# Tuning an antibody against a bacterial heavy metal transport/detoxification protein

The starting design is an antibody Fv that sits against a helix and neighbouring loops of a bacterial heavy metal transport/detoxification protein. Every structure and binding outcome here is computed rather than measured.

Target sequence: MNQVTFNIEGMHCEACARTIRALLETEPGVKSVDVSFDPGTARILFDPNAANEARLKSRIEKPGYRVVDRAERP

Starting design: VH: QVQLQESGAELVRPGASVKLSCKASGYSFTIDFMNWVKQRPGQGLEWIGNILPLIDDVNYNQKFKDKATLTVDKSSNTAYIQLSSPTSEDSAVYYCTRFLATEFYWGQGTTLTVSA VL: DIQLTQSPALMSASPGEKVTMTCSASSSVYALYWYQQKPRSSPKPWIYLISNLESGVPARFSGSGSGTSYSLTISSMEAEDAATYYCQQYYYDPATFGGGTKLELK

The two are predicted to dock like this:
Amino acid sequence: MNQVTFNIEGMHCEACARTIRALLETEPGVKSVDVSFDPGTARILFDPNAANEARLKSRIEKPGYRVVDRAERP
Amino acid sequence: QVQLQESGAELVRPGASVKLSCKASGYSFTIDFMNWVKQRPGQGLEWIGNILPLIDDVNYNQKFKDKATLTVDKSSNTAYIQLSSPTSEDSAVYYCTRFLATEFYWGQGTTLTVSA
Amino acid sequence: DIQLTQSPALMSASPGEKVTMTCSASSSVYALYWYQQKPRSSPKPWIYLISNLESGVPARFSGSGSGTSYSLTISSMEAEDAATYYCQQYYYDPATFGGGTKLELK
């Protein structure tokens, strides 16, 4: 099992967090998801044989959110 | 181009259930919440609730939980609001709208008139 | 629920005047939105995330604020700016709207 934590821009609401959770939980290989919208983060536990960071990032960005490298916004 | 096309104006008698529709195009319908908003003549805007089609996650403003039922048809990219036991207080314009991220889009509105 | 209180409810301005209207939240909301609505039309998104103008919104408009206090400013009133302006938050459920400020051309 691998874990990744993404910092996400554009997550400005409670509904935003529910959307991102749903997108990630429906991706094959994802075991658990913890999403916060303030600060905007998603912690994901996944099977590296079934999922990878690039696909998880792509899943989040499809509706218009942006995954960033930095831990905090200024 | 994102488009939210709502059904036409409705005139109903009190108690006659009514179902309004909102057909979406130009984005991935299943991965965005669809919101419904009510505006009575000469009054402000009230959020009714939303639905996320991907998992049928429905959230209601407590004020409307016994009045409105939100559903979707994913095959036709259409969201619906059904109003139970309409009264004159339900006469309003009903908007479907999308509040995701930085992209806000509104339907043209459907006028519902509940005859006295 | 977060209550949004807009003031004034009604105001008038002559062409060229600076216009400022306010939106007060019952608790901090961190993201606030403005809409312009003209008669027989749906609300048009106008300002998003406190201070960002929607595409096609004239540069004479600006938004500002933080915490519980937010404002929309028109640096120089134009006839086309006469409309009702609503503020909105959706940071917390339920999404809520202000009661509106109706801006008339004097």

Numbering is sequential along each chain, and antibody residues are marked heavy or light.

Along the target helix, heavy F33 rests against A15 and R18, heavy L54 and I55 cover A22, and heavy D57 forms a salt bridge with R18. Heavy I31 and L100 reach the target loop from K62 to Y65. The light chain gathers around target H12, C13 and E14, with light Y91 extending to target F37 and D38 and light D93 making another salt bridge to target R18.

Each candidate is compared with the reference, the best design so far.

## Heavy L54V

Q: Suppose I introduce heavy L54V in CDR-H2. What happens to binding?

A: Predicted binding decreases. The leucine lies against target A22 and L23, whereas the valine candidate has no reliable pose. A shorter side chain may fail to reach this hydrophobic patch. The starting design remains the reference.

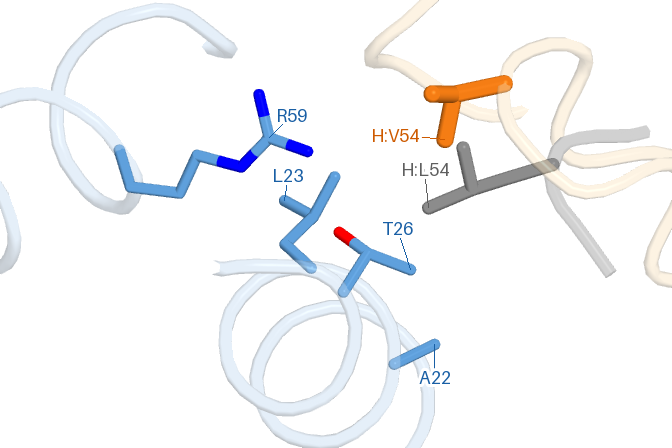
Heavy L54V near target A22, L23, T26 and R59, with the old side chain gray, the new one orange and target residues blue. Only one of the repeated predictions is pictured each time, with dashes for its possible hydrogen bonds; the text goes by what most predictions agree on, which may be fewer bonds.

## Light Y33F

Q: So if I introduce light Y33F in CDR-L1, does binding go down?

A: Yes, it is predicted to drop. The tyrosine only grazes target H12, yet without its hydroxyl the antibody cannot be placed with confidence. That faint contact does not explain the loss. Tyrosine stays.

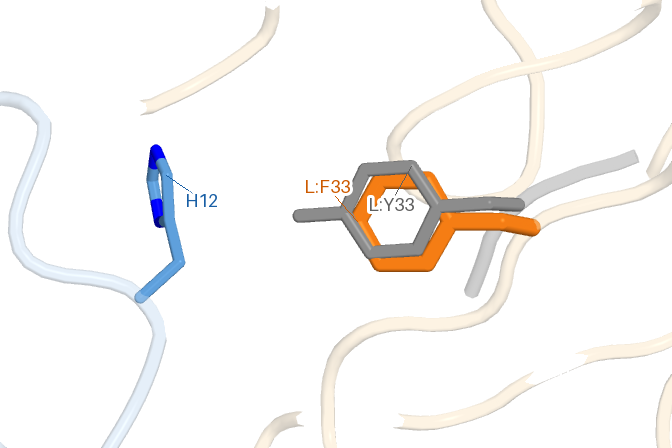
Light Y33F beside target H12.

## Heavy L54Q and I55Y

Q: How would you characterise the binding outcome of heavy L54Q with heavy I55Y?

A: Impaired binding is predicted. Both original CDR-H2 residues touch target A22, and the leucine also meets target L23. The candidate's pose is uncertain. Polar glutamine and bulky tyrosine may suit this nonpolar surface poorly, but their effects cannot be separated. Neither is kept.

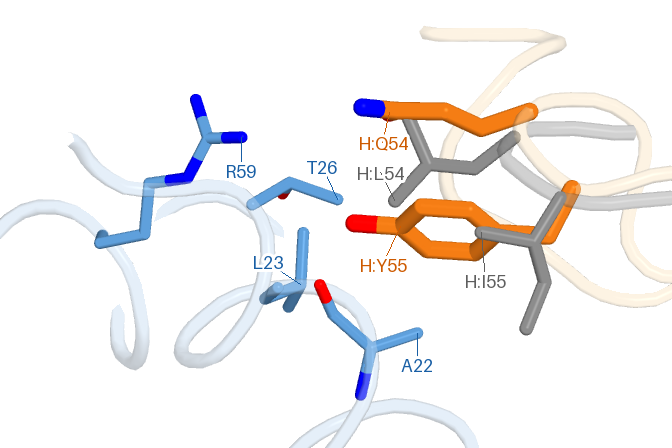
Heavy L54Q and I55Y laid onto the reference pose, near target A22, L23, T26 and R59.

## Heavy D57N

Q: Does heavy D57N in CDR-H2 hurt or help binding?

A: It hurts, according to the prediction. Aspartate pairs with target R18, while asparagine leaves no trustworthy pose. The two are similar in size, so the missing negative charge is the likely cause. The reference is unchanged.

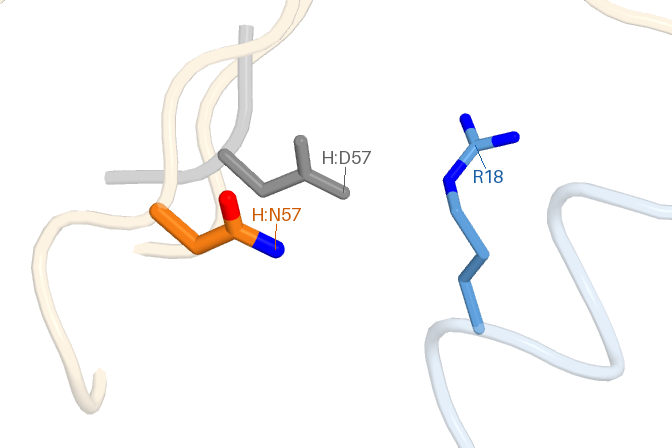
Heavy D57N beside target R18.

## Light L49H

Q: What happens to binding if I introduce light L49H in CDR-L2?

A: Computed binding decreases. Leucine leans on target H12, and with histidine no dependable arrangement emerges. The target's ring may prefer a nonpolar neighbour here. Leucine is retained.

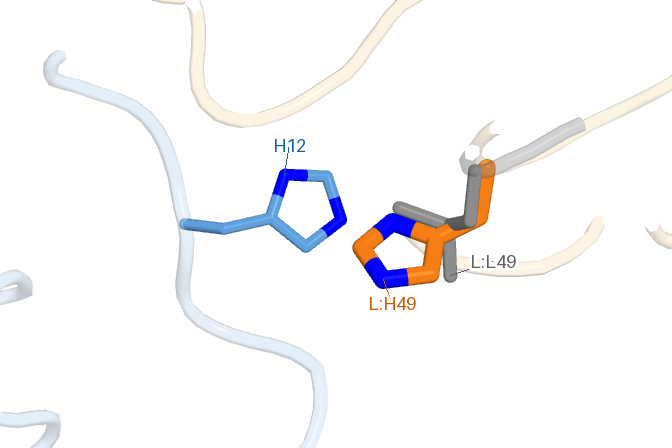
Light L49H beside target H12.

## Light Y90Q

Q: If I introduce light Y90Q in CDR-L3, does binding go down?

A: Yes, it is expected to drop. Tyrosine sits against target C13, whereas the glutamine candidate has no convincing placement. A flexible amide probably replaces the broad aromatic surface poorly. The starting design is still the reference.

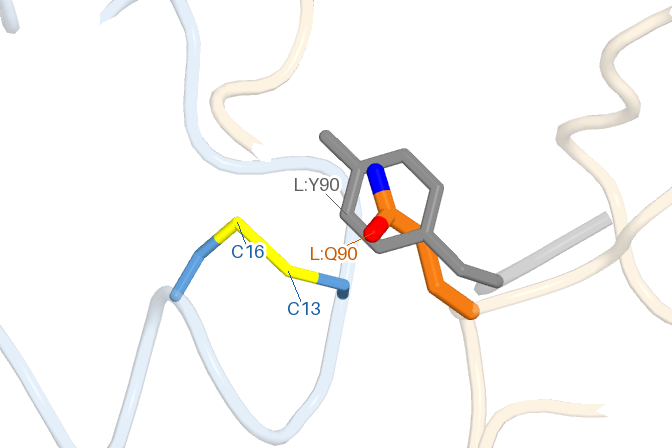
Light Y90Q near target C13 and C16.

## Heavy D57E

Q: What is the binding outcome of heavy D57E?

A: Improved binding is predicted. Glutamate preserves the salt bridge to target R18. Elsewhere, light Y90 gains contact with target A15, while heavy F33 loses target R18 and heavy L100 loses target Y65.

Together with the asparagine result, this suggests that the position needs a negative charge and that an extra methylene places it better. This candidate becomes the reference.

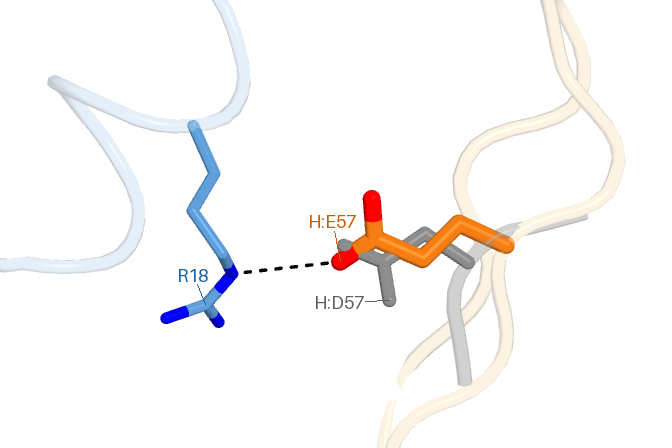
Heavy D57E beside target R18.

## Heavy F33M and light D93E

Q: Do heavy F33M and light D93E together hurt or help?

A: They help predicted binding. In CDR-H1, the phenylalanine touches target A15, while its methionine replacement lies against target R18. In CDR-L3, glutamate keeps aspartate's salt bridge to target R18 and backbone hydrogen bond to target E14, still near that residue's like charge, and adds contact with target A15. Heavy L52 also settles against target T19.

Flexible side chains may fit the helix better, although neither mutation can be credited alone. Both are carried forward.

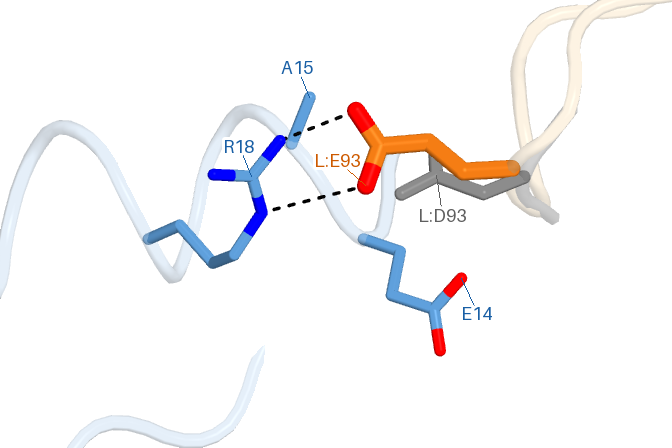
Light D93E near target E14, A15 and R18.

## Heavy S28L and L52V

Q: Suppose I introduce heavy S28L and heavy L52V. What happens to binding?

A: Predicted binding decreases sharply. In CDR-H1, leucine makes fuller contact with target K62, which serine only brushes. In CDR-H2, however, valine loses leucine's hold on target T19 and finds no steady partner. Heavy M33 also parts from target R18.

Lost packing along the helix plausibly outweighs the gain at the loop, though the mutations are not tested separately. Both are discarded.

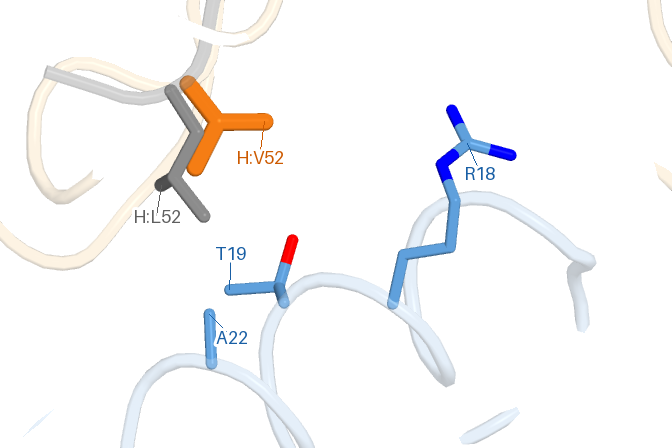
Heavy L52V near target R18, T19 and A22.

## Heavy L52F and light L49F

Q: So if I introduce heavy L52F and light L49F, does binding go down?

A: No, it holds roughly steady in the prediction. Heavy F52 keeps the contact with target T19 and adds target A22, while light F49 meets target H12 as leucine does. The close approach of like charges between light E93 and target E14 disappears.

Both sites seem to tolerate a larger hydrophobic residue, at least together, without clear benefit. The reference keeps its leucines.

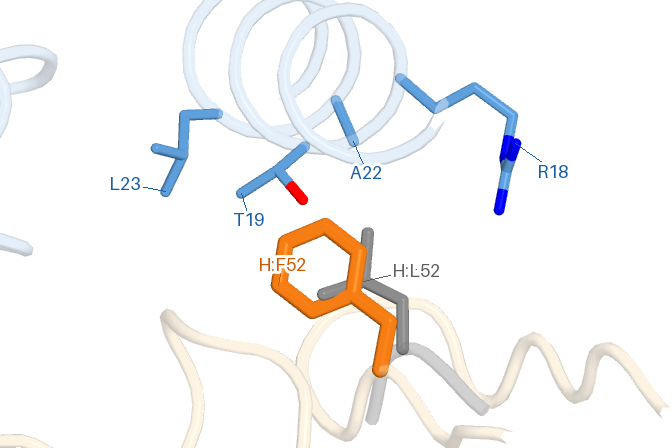
Heavy L52F near target R18, T19, A22 and L23.

## Heavy T102N

Q: How would you characterise the outcome of heavy T102N in CDR-H3?

A: Greatly improved binding is predicted. Threonine only skims target G10 and H12, whereas asparagine forms a hydrogen bond to the backbone of target G10. Light Y30 gains packing against target H12, and light E93 against target R18, while heavy I31 loses target K62.

Asparagine's amide extends farther than threonine's hydroxyl, which probably lets it reach the backbone that glycine leaves accessible. This is the new reference.

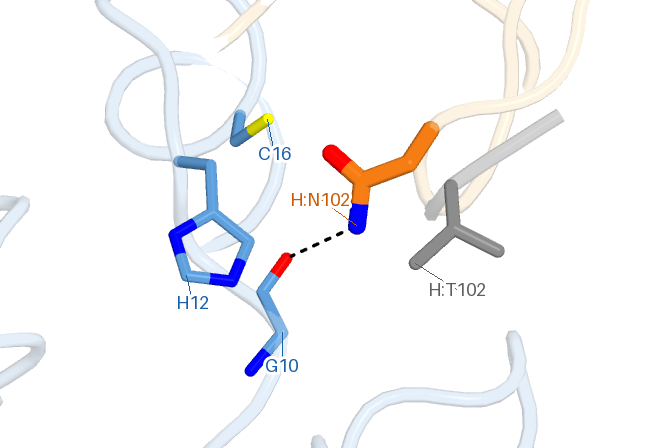
Heavy T102N near target G10, H12 and C16.

## Light E93L

Q: Does light E93L hurt or help binding?

A: It hurts predicted binding badly. Leucine keeps the backbone hydrogen bond to target E14 and removes the like charge beside it, but gives up the salt bridge and packing with target R18. That arginine also loses contact with heavy M33 and a hydrogen bond from heavy N50, and heavy L100 leaves target P63.

New contacts elsewhere with target C13, C16 and D38 do not compensate. The network around the arginine appears to matter more than relieving repulsion, so glutamate stays.

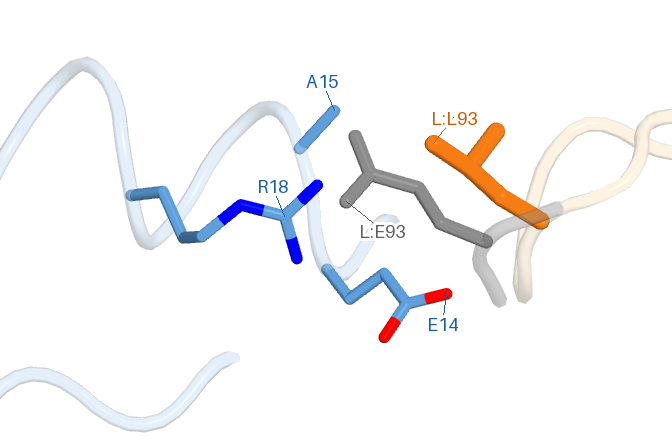
Light E93L near target E14, A15 and R18.

## Heavy I31L and N59Q

Q: What happens to binding if I introduce heavy I31L and heavy N59Q?

A: Modelled binding decreases. In CDR-H1, leucine keeps isoleucine's contacts with target L23 and P63 and adds target K62. In CDR-H2, glutamine rests on target R18, which asparagine scarcely reaches.

However, heavy N102 loses its hydrogen bond to target G10, light Y30 leaves target H12, and light E93 loses its packing against target R18. These losses may outweigh the local gains. Neither mutation is kept.

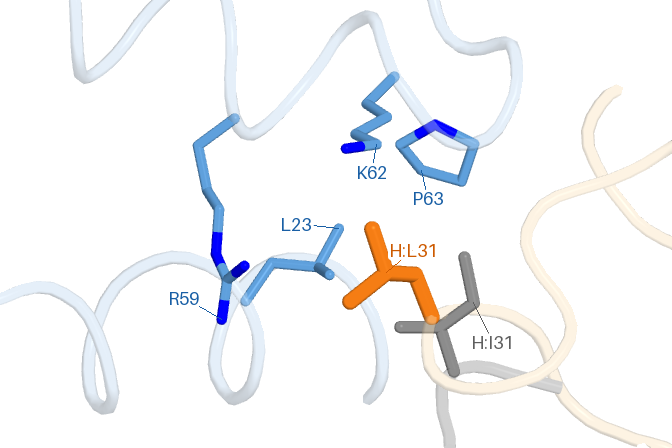
Heavy I31L near target L23, R59, K62 and P63.

## Heavy M33D and light A31Q

Q: If I introduce heavy M33D and light A31Q, does binding go down?

A: Yes, it is predicted to drop. Aspartate trades methionine's packing against target A15 and R18 for a salt bridge to that arginine. In CDR-L1, glutamine, like alanine, only brushes target H12 and C13, and now also grazes target C16.

Heavy E57 and light Y92 gain packing, but light Y30 and E93 lose some, and heavy N50 loses its hydrogen bond to target R18. Another acid may disturb an arginine that is already well paired, though the glutamine could also contribute. The reference stands.

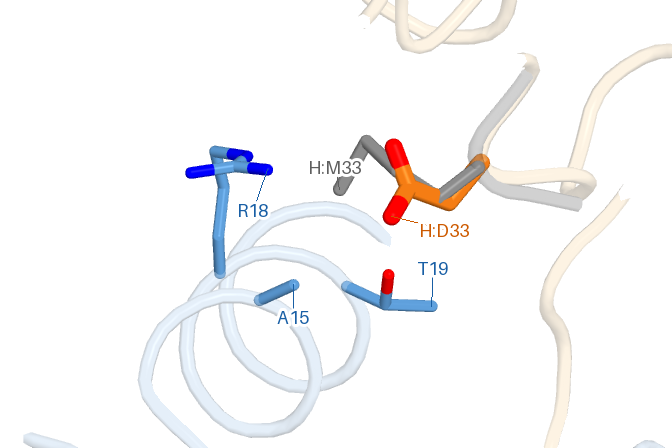
Heavy M33D near target A15, R18 and T19.

## Heavy D32S and A101L

Q: What is the binding outcome of heavy D32S with heavy A101L?

A: Improved binding is predicted. In CDR-H3, alanine hardly reaches target P63, G64 and Y65, while leucine nestles against the last two. Heavy position 32 in CDR-H1 has no lasting target contact as either aspartate or serine.

Better filling beside the target loop is a plausible explanation, but an indirect effect of serine cannot be excluded. Both mutations are carried forward.

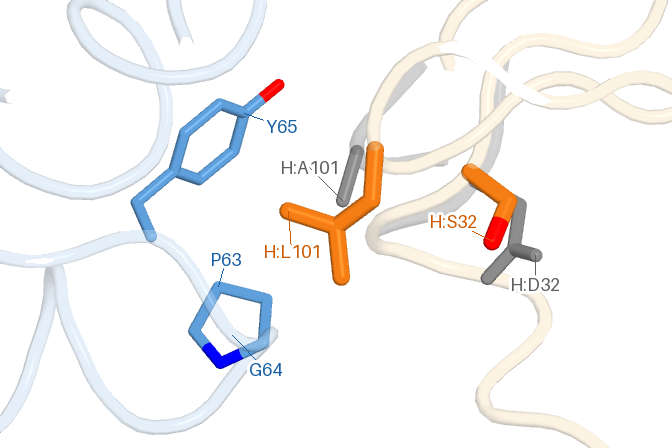
Heavy A101L and D32S, shown with target P63, G64 and Y65.

## Heavy D32S, F33M, D57E, A101L and T102N with light D93E

This last candidate is the best overall. Its predicted binding is far better than the starting design's, and its interface is modelled with confidence.

Final design: VH: QVQLQESGAELVRPGASVKLSCKASGYSFTISMMNWVKQRPGQGLEWIGNILPLIDEVNYNQKFKDKATLTVDKSSNTAYIQLSSPTSEDSAVYYCTRFLLNEFYWGQGTTLTVSA VL: DIQLTQSPALMSASPGEKVTMTCSASSSVYALYWYQQKPRSSPKPWIYLISNLESGVPARFSGSGSGTSYSLTISSMEAEDAATYYCQQYYYEPATFGGGTKLELK

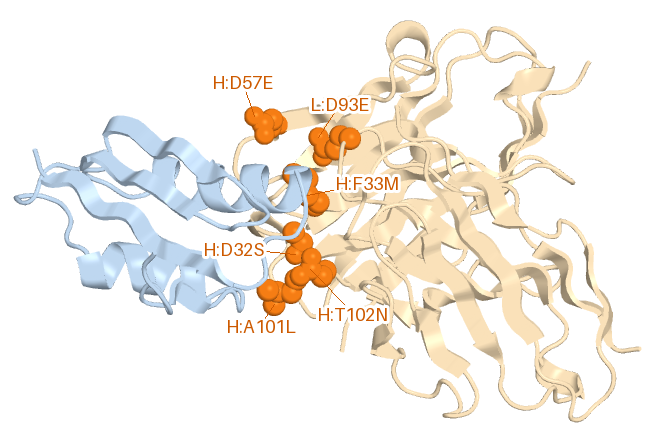
The whole final complex, with the target pale blue, the binder pale orange and side chains that differ from the start as orange spheres.

## What this target wants from a binder

The predictions favor surrounding target R18 with glutamates at heavy 57 and light 93, supported by packing from heavy M33 and a hydrogen bond from heavy N50. In the final design, heavy E57 also pairs with target R21. Along the helix from target T19 to T26, they favor hydrophobic side chains with enough reach at heavy 31, 52, 54 and 55.

At the loops, they favor asparagine at heavy 102 to bond with the backbone of target G10, and leucine at heavy 101, tested only alongside heavy S32, to cover target G64 and Y65. Heavy F99 covers target C13 and C16. A nonpolar residue at light 49 and tyrosines at light 30, 33, 90, 91 and 92 complete the surface around target H12, A15 and F37.

The predictions argue against neutralising either acid, shortening heavy L54, putting polar replacements at light 49 or 90, and removing the hydroxyl of light Y33. Paired mutations also cast doubt on valine at heavy 52 and an extra acid at heavy 33. A new contact is unlikely to pay if it costs the existing interactions with target R18 or G10.